User: The target is the ferric uptake regulation protein from an Armatimonadota bacterium.

Target sequence: MNDSFERFVNLLKRRGLKHTSQRREILRQFLEMGGHVSAEELYSRMRQTNPGIGFSTVYRTLNLLADCGLARRVHFEDGRTRFDANTGAHHDHLVCERCGKTIEFSVPEVERLQEAVAASHGFEVRHHRLELYGLCADCRRALSSSSEADA

Starting minibinder: SKKERMEALNRRAEELSRQADRAERMVNANEGKDGELQRILERIKRILLEMLDEVGAALKALAAQ

The two are predicted to dock like this:
């Protein structure tokens, strides 16, 4: 947390941009939400506690976080751009192609296998992304049922 | 297609965000110097922020479809 705030403040200073309470709160809520967060989702959440905040402030702050390495842009098949907090941890994702639902998971054995493959080719792995695309349980249920509200 | 429209709005938002950041830097660099220039720079920044807010509304509306 403190290191993340320091990196962000240093970026703002280098860019001639002001450190504001709104930008600090956006960073805090972004890190708290976790997972793949769109600007629209973060804006909706911010508006409930900061009703005067504009989408532009949220969106610009997310781009600044990506520029200083605290966020990474992730592009999904639905055309949406999302931001993932760059904590150094590797997170694998299940992505629903119908509704955009994202489930984070982490399996150490998958990490070990990836490192083994990289080592056999002389690579040093610095980061990776594993995304599995398909249908979530709710969407699968909706497509297989036409009459019952809950199966 | 909805995907193509979403991508176009995202590209527009990124461009406006870069322009707004540049305008803010100019506002900050001129702070306390030329009062007429300050008012012009602030107006440019405000227009860019309003345009970006409109793109945000369009993104929200498209995502709800």
């Amino acid at each position: 947390m403190n290191d993340s705030f320091e990196r962000f403040v240093n970026l703002l200073k280098r860019r001639g941009l002001k450190h504001t309470s709104q930008r600090r709160e956006i960073l805090r809520q972004f890190l708290e939400m976790g997972g793949h967060v769109s600007a629209e989702e973060l804006y909706s959440r911010m508006r409930q506690t900061n009703p005067g905040i504009g989408f532009s402030t949220v969106y610009r702050t997310l781009n600044l976080l990506a520029d200083c390495g605290l966020a990474r842009r992730v592009h999904f098949e639905d055309g949406r751009t999302r931001f993932d907090a760059n904590t150094g941890a590797h997170h694998d994702h299940l992505v629903c192609e119908r509704c955009g639902k994202t489930i984070e998971f982490s399996v150490p054995e998958v990490e070990r296998l990836q490192e083994a493959v990289a080592a056999s080719h002389g690579f040093e792995v610095r980061h990776h992304r594993l995304e599995l695309y398909g249908l979530c349980a709710d969407c699968r249920r909706a497509l297989s049922s036409s009459s019952e509200a809950d199966a | 297609s909805k995907k193509e429209r979403m991508e176009a709005l995202n590209r527009r938002a990124e461009e406006l965000s870069r322009q707004a950041d540049r305008a803010e830097r100019m506002v900050n660099a001129n702070e306390g110097k030329d009062g007429e220039l300050q008012r012009i720079l602030e107006r440019i920044k405000r227009i860019l922020l309003e345009m970006l807010d409109e793109v945000g509304a369009a993104l929200k509306a498209l995502a709800a479809q």

All structures and binding outcomes here are predictions, with no experimental measurements behind them.

Does Lys3→Glu in the binder hurt or help binding?

Advisor: It hurts predicted binding badly. Lys3, early in the first helix, rests against the target's Glu77 and Asp78 and forms a salt bridge with Glu77. Glutamate hardly reaches either, and the binder shifts, probably because like charges now repel. The starting design remains the current lead.

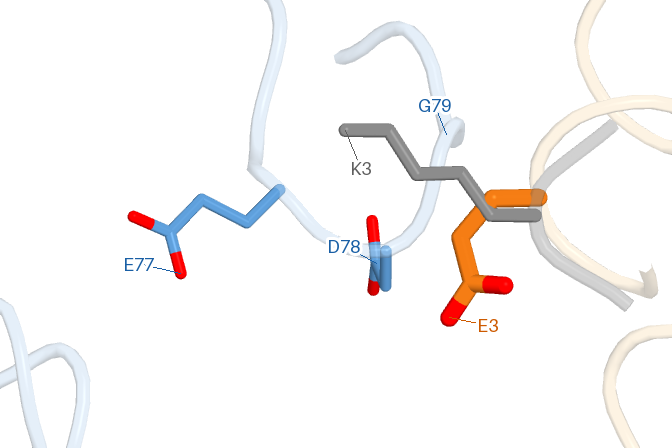
Lys3→Glu near target Glu77, Asp78 and Gly79, with the old side chain gray, the new one orange and target residues blue. These views use one predicted model apiece and draw its polar contacts as dashes; only those that persist from model to model count as bonds in the text.

User: Does Glu24→Asp/Leu52→Gln improve complementarity at the interface?

Advisor: No, predicted binding worsens greatly, and the mutant cannot be placed reliably. In the current lead, Glu24 touches target Leu17 and pairs with Arg23 and Arg60, while Leu52, on the second helix, nestles among target Phe55, Ser56, Tyr59 and Arg60. Either shortening the acid or making the leucine site polar could be responsible.

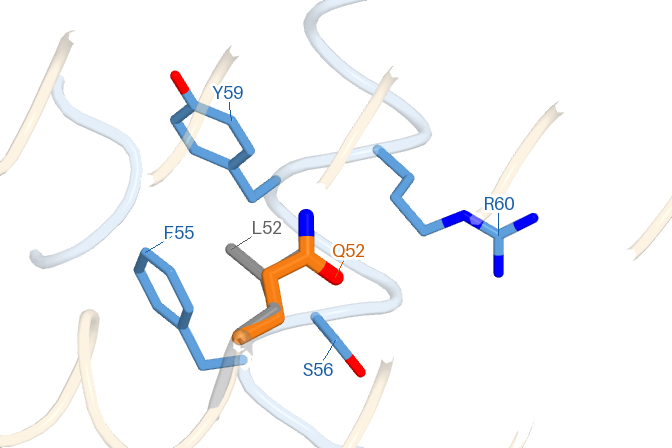
Leu52→Gln laid onto the earlier pose, with target Phe55, Ser56, Tyr59 and Arg60.

User: True or false: Glu24→Tyr/Asp53→Thr changes binding very little.

Advisor: False; modelled binding deteriorates sharply, with no dependable pose. Tyrosine lacks the charge that pairs Glu24 with the target's arginines. Threonine replaces an aspartate that hydrogen-bonds to the backbone of target Phe55 and Ser56 and to the Ser56 side chain. Their separate effects cannot be told apart here.

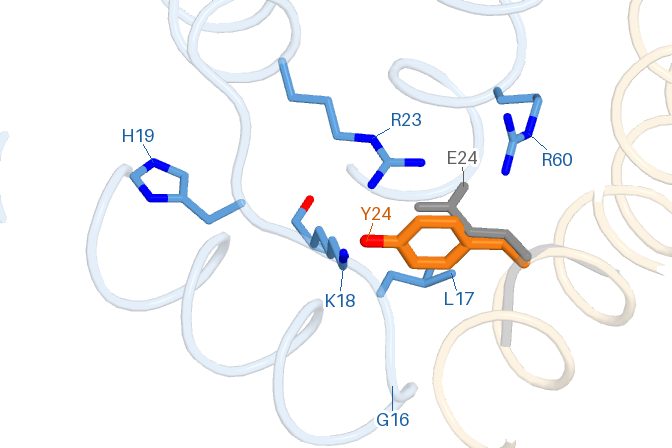
Glu24→Tyr superimposed on the earlier pose, near target Leu17, Lys18, Arg23 and Arg60.

User: Is Asn10→Pro tolerated without loss of affinity?

Advisor: No, much of the predicted affinity is lost. Asn10 hydrogen-bonds to the backbone of target Gly79, whereas proline only leans against that residue. The binder's Lys3 also loses target Glu77, and its Met6 trades target Gly79 for Asp78. Proline has no backbone amide hydrogen, so it may distort this stretch of the first helix.

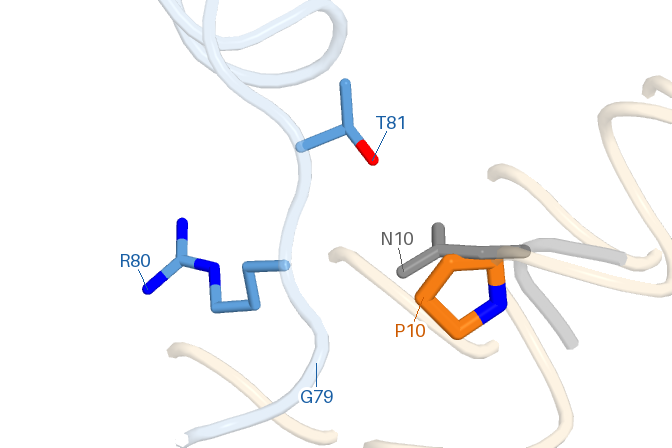
Asn10→Pro beside target Gly79, Arg80 and Thr81.

User: What outcome would you anticipate for Ala63→Lys?

Advisor: A decline in predicted binding. Ala63, near the end of the second helix, just grazes target Arg80, and lysine finds no lasting contact. A positive charge near that arginine may be unfavorable, but the contacts do not establish a cause.

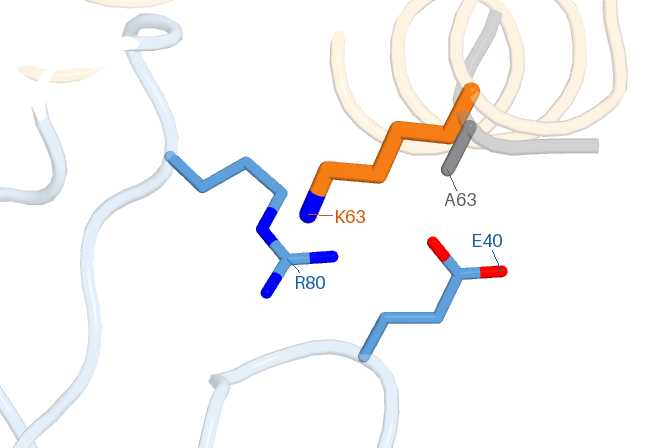
Ala63→Lys with target Glu40 and Arg80.

User: How does Arg22→Glu/Lys45→Glu fare compared with the current lead?

Advisor: It fares better in the predictions and becomes the current lead. Neither position, one on each helix, holds a stable target contact before or after. Elsewhere, binder Ala20 gains a backbone hydrogen bond to target Arg60, binder Asp21 meets target Leu17, and binder Glu24 bonds to the backbone of target Lys18. Binder Arg25 leaves target Leu17, and binder Lys60 no longer sits near the like charge of target Arg47.

A more negative binder plausibly suits this arginine-rich surface, though neither substitution can be credited alone.

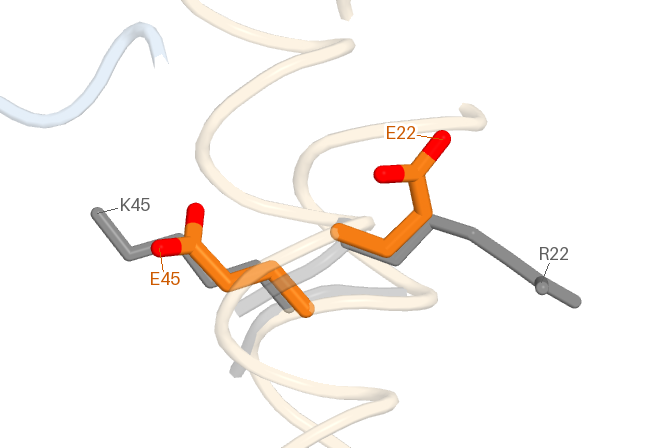
Arg22→Glu/Lys45→Glu, with no target residue close enough to be drawn.

User: With both glutamates carried forward, does Ala13→Leu hurt or help?

Advisor: It hurts predicted binding severely, leaving no convincing pose. Ala13, in the first helix, lies against target Tyr59. The likely explanation is that a methyl group fits beside the ring, while leucine needs more room than is available.

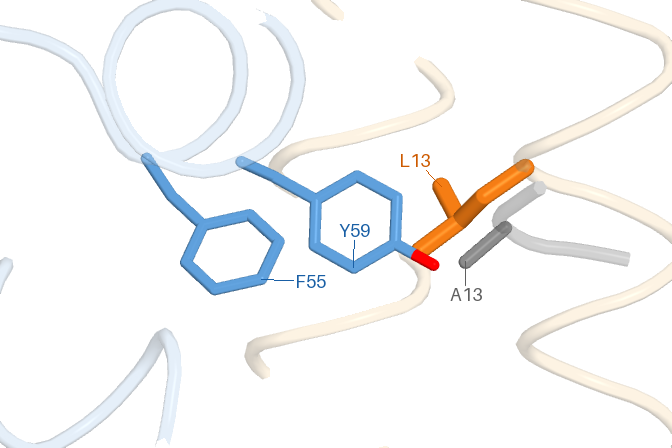
Ala13→Leu laid onto the earlier pose, beside target Phe55 and Tyr59.

User: Does Glu7→Asn improve the fit to the target?

Advisor: No, computed binding is about unchanged. Both side chains merely brush target Gly79, which suggests that the charge at this first-helix position contributes little. The current lead keeps Glu7.

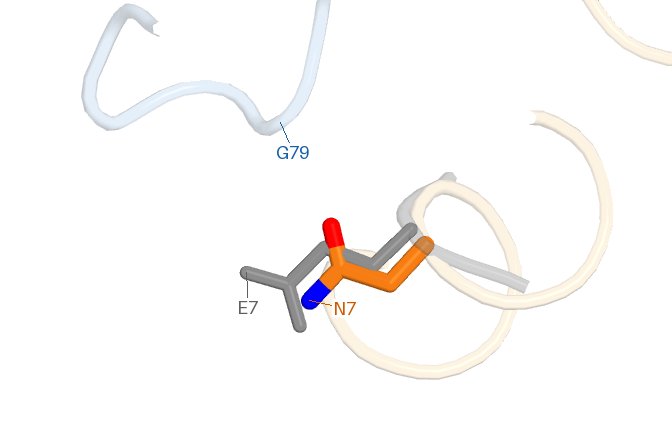
Glu7→Asn near target Gly79.

User: True or false: Leu52→Val makes little difference to binding.

Advisor: False; predicted binding falls steeply, and the binder's placement becomes uncertain. In the current lead, Leu52 fits against target Ser56, Tyr59 and Arg60. Valine is also hydrophobic, but it is shorter and less favorable in a helix, so it probably cannot fill the same space.

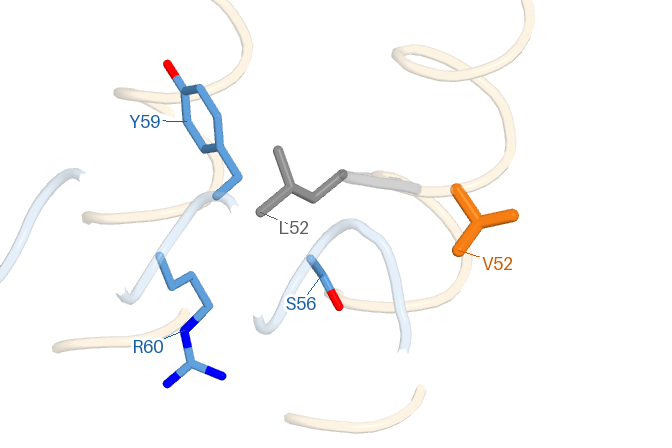
Leu52→Val superimposed on the earlier pose, with target Ser56, Tyr59 and Arg60.

User: Is Leu52→Gln tolerated on its own?

Advisor: No, the predicted loss of affinity is large, and no trustworthy pose emerges. Glutamine has the length that valine lacks, but would bring a polar amide to where leucine meets target Ser56, Tyr59 and Arg60. Together, these mutants suggest that the site needs both leucine's shape and its nonpolar surface.

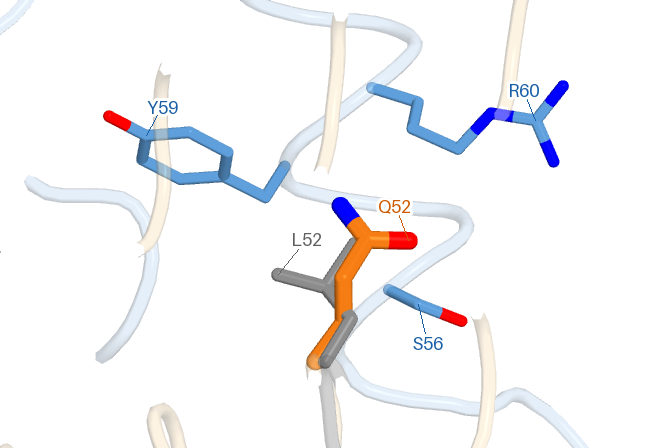
Leu52→Gln beside target Ser56, Tyr59 and Arg60.

User: What would you expect from Asp53→Ser?

Advisor: A decline in modelled binding. In the current lead, Asp53 hydrogen-bonds to the backbone and side chain of target Ser56, while serine only skims target Phe55 and Ser56. These residues begin a target helix, where exposed backbone amides welcome a carboxylate. A short, neutral serine is presumably a poorer cap.

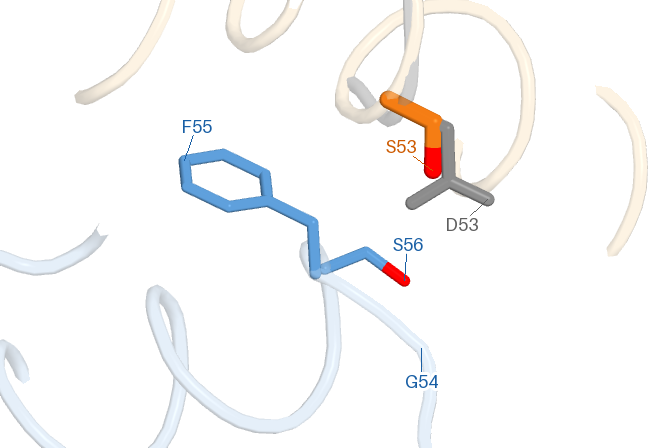
Asp53→Ser with target Gly54, Phe55 and Ser56.

User: How does Lys60→Met fare?

Advisor: It is predicted to fare better, and Met60 joins the current lead. Lys60, late in the second helix, scarcely reaches target Glu40, whereas methionine settles against both Glu40 and Tyr43. A flexible nonpolar chain suits an aromatic neighbor, and the added packing apparently outweighs a lost hydrogen bond between binder Asn10 and target Thr81.

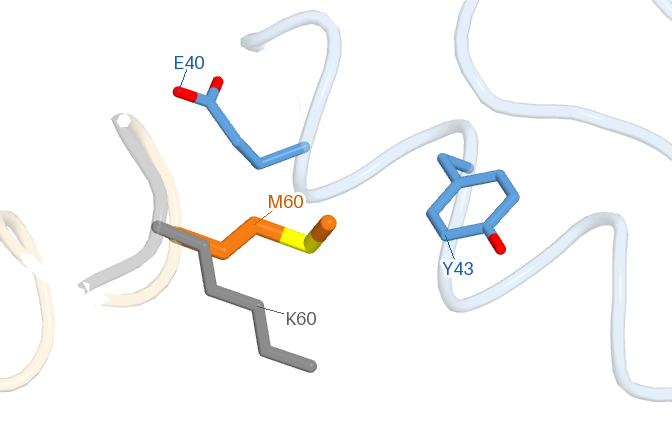
Lys60→Met beside target Glu40 and Tyr43.

User: Does Glu24→Gln help or hurt?

Advisor: It hurts computed binding greatly. Glutamine still touches target Leu17, but loses the salt bridges to Arg23 and Arg60 and the hydrogen bond to the Lys18 backbone. Binder Asn28 and Glu31 also let go of target Lys18, and binder Ala20 loses its backbone bond to target Arg60. New packing by binder Lys3 and Glu7 does not compensate. Since glutamine is nearly the same size as glutamate, the charge appears to be what matters.

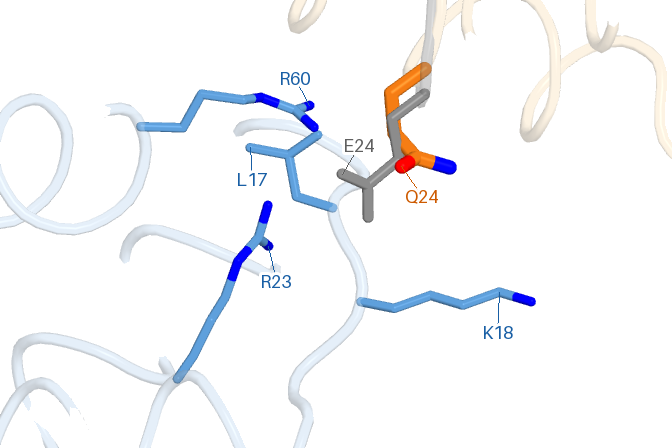
Glu24→Gln among target Leu17, Lys18, Arg23 and Arg60.

User: Does Arg25→Ser/Glu31→Gln make the interface more complementary?

Advisor: No, predicted binding stays about level, and the pair is not kept. Arg25 lies against target Arg15; serine instead hydrogen-bonds to that residue's backbone and touches target Gly16. In the binder's loop, Gln31 gives up the salt bridge to target Lys18. The effects may cancel, or both may be small.

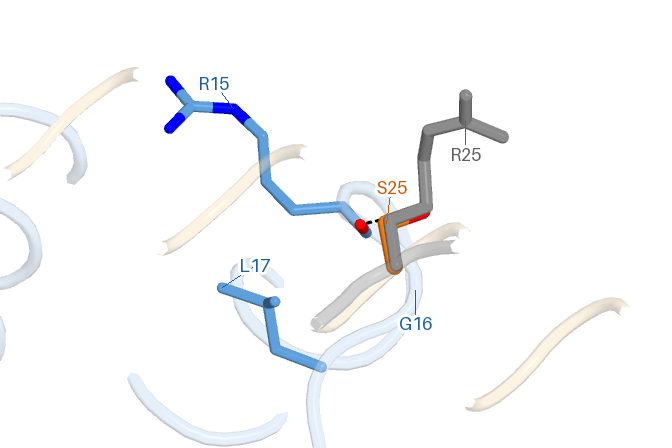
Arg25→Ser near target Arg15, Gly16 and Leu17.

User: True or false: Asn10→Ile changes binding very little.

Advisor: True, as predicted, and the current lead keeps Asn10. Isoleucine loses the hydrogen bond to the target's Gly79 backbone and only grazes Tyr59, Gly79 and Thr81, while binder Lys3 gains contacts with target Asp78 and the Glu77 backbone. The asparagine's bond thus seems dispensable, which supports backbone distortion as the trouble with proline.

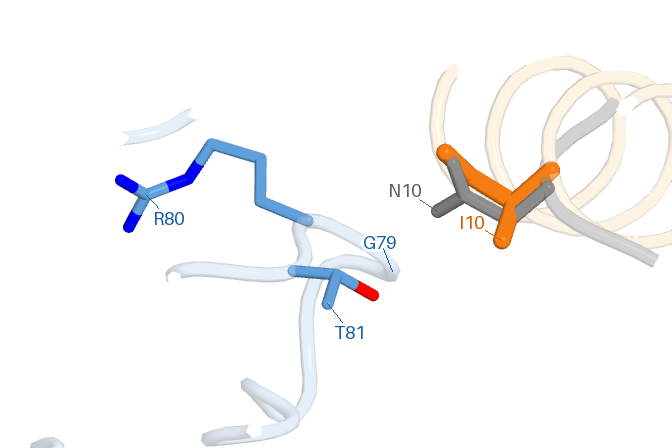
Asn10→Ile beside target Gly79, Arg80 and Thr81.

User: Can the binder take Asp21→Phe/Glu24→Arg without losing affinity?

Advisor: No, expected affinity drops heavily. Both acids pair with target Arg60 in the current lead, and Glu24 also pairs with target Arg23. Phe21 instead lies against target Leu17, Arg60 and Leu64, while Arg24 makes only glancing contacts. Among other shifts, binder Glu45 picks up a salt bridge to target Arg60, but binder Ala20 loses its bond to it. Removing acids and adding a positive charge at a basic patch is the probable cause, though each substitution's share is unknown.

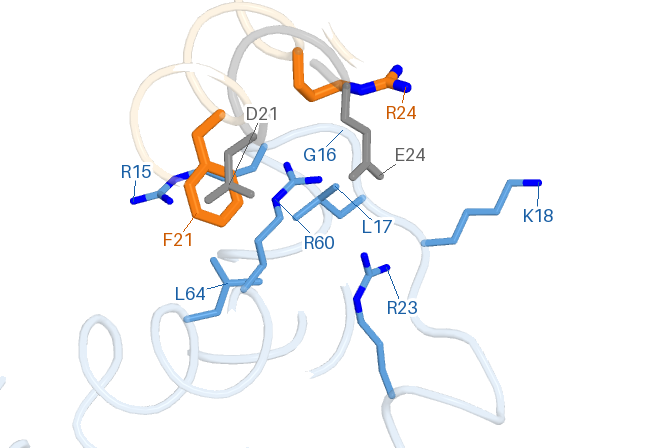
Asp21→Phe/Glu24→Arg with target residues including Leu17, Arg23, Arg60 and Leu64.

User: What outcome would you anticipate for Leu49→Asn?

Advisor: An improvement in predicted binding, so the substitution is kept. Leu49, in the second helix, simply rests on target Arg60. Asparagine hydrogen-bonds to that arginine and touches target Ser56. Binder Glu45 also gains a salt bridge to target Arg60, and binder Leu52 reaches target Phe55. A smaller, polar side chain may suit the arginine's charged tip while letting its neighbors approach.

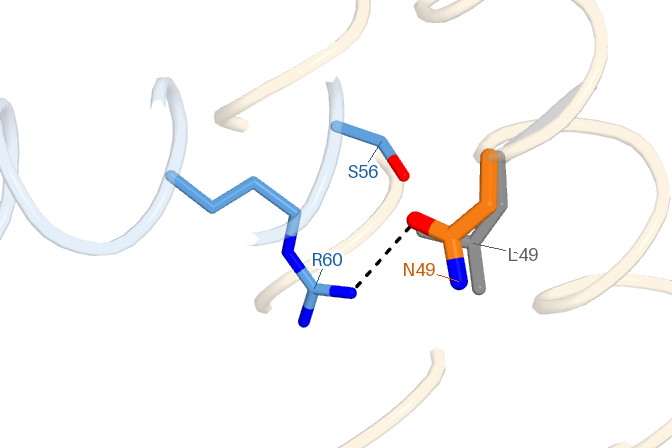
Leu49→Asn beside target Ser56 and Arg60.

User: Which design is best overall?

Advisor: The one carrying Arg22→Glu/Lys45→Glu/Leu49→Asn/Lys60→Met. It is predicted to bind far better than the starting design, and its interface is modelled with confidence.

Final sequence: SKKERMEALNRRAEELSRQADEAERMVNANEGKDGELQRILERIERILNEMLDEVGAALMALAAQ

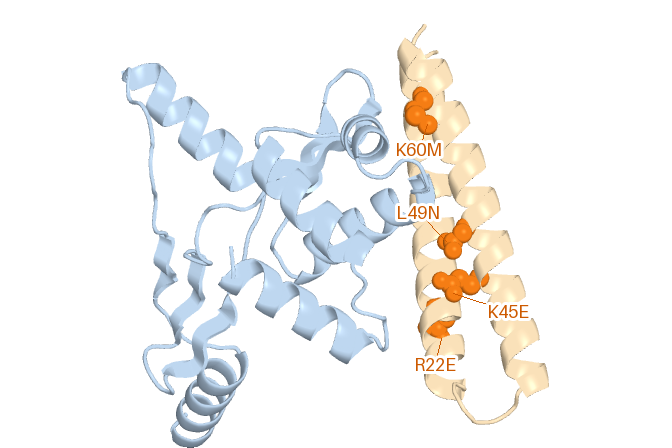
The whole final complex, with the target pale blue, the binder pale orange and the side chains that differ from the start as orange spheres.

User: What does this target want from a binder?

Advisor: The predictions favor acidic and polar partners around target Arg60. Binder Glu24, which also pairs with target Arg23, has the clearest need for a negative charge, and Asp21, Glu45 and Asn49 complete that group. Swapping basic residues for acids at binder positions 22 and 45 is favored as a pair.

Along the target helix bearing Phe55 and Tyr59, they favor a close fit: a small alanine at binder position 13, leucine at 52 and a hydrogen-bonding aspartate at 53. Toward the binder's ends, they favor Lys3 beside target Glu77 and Asp78, and Met60 against target Glu40 and Tyr43. Binder positions 7 and 10 allow some variation, as do 25 and 31 when changed together.

The binder changes they disfavor are an acid at 3, proline at 10, extra bulk at 13, loss of the negative charge at 24, a shorter or polar residue at 52, serine at 53 and lysine at 63.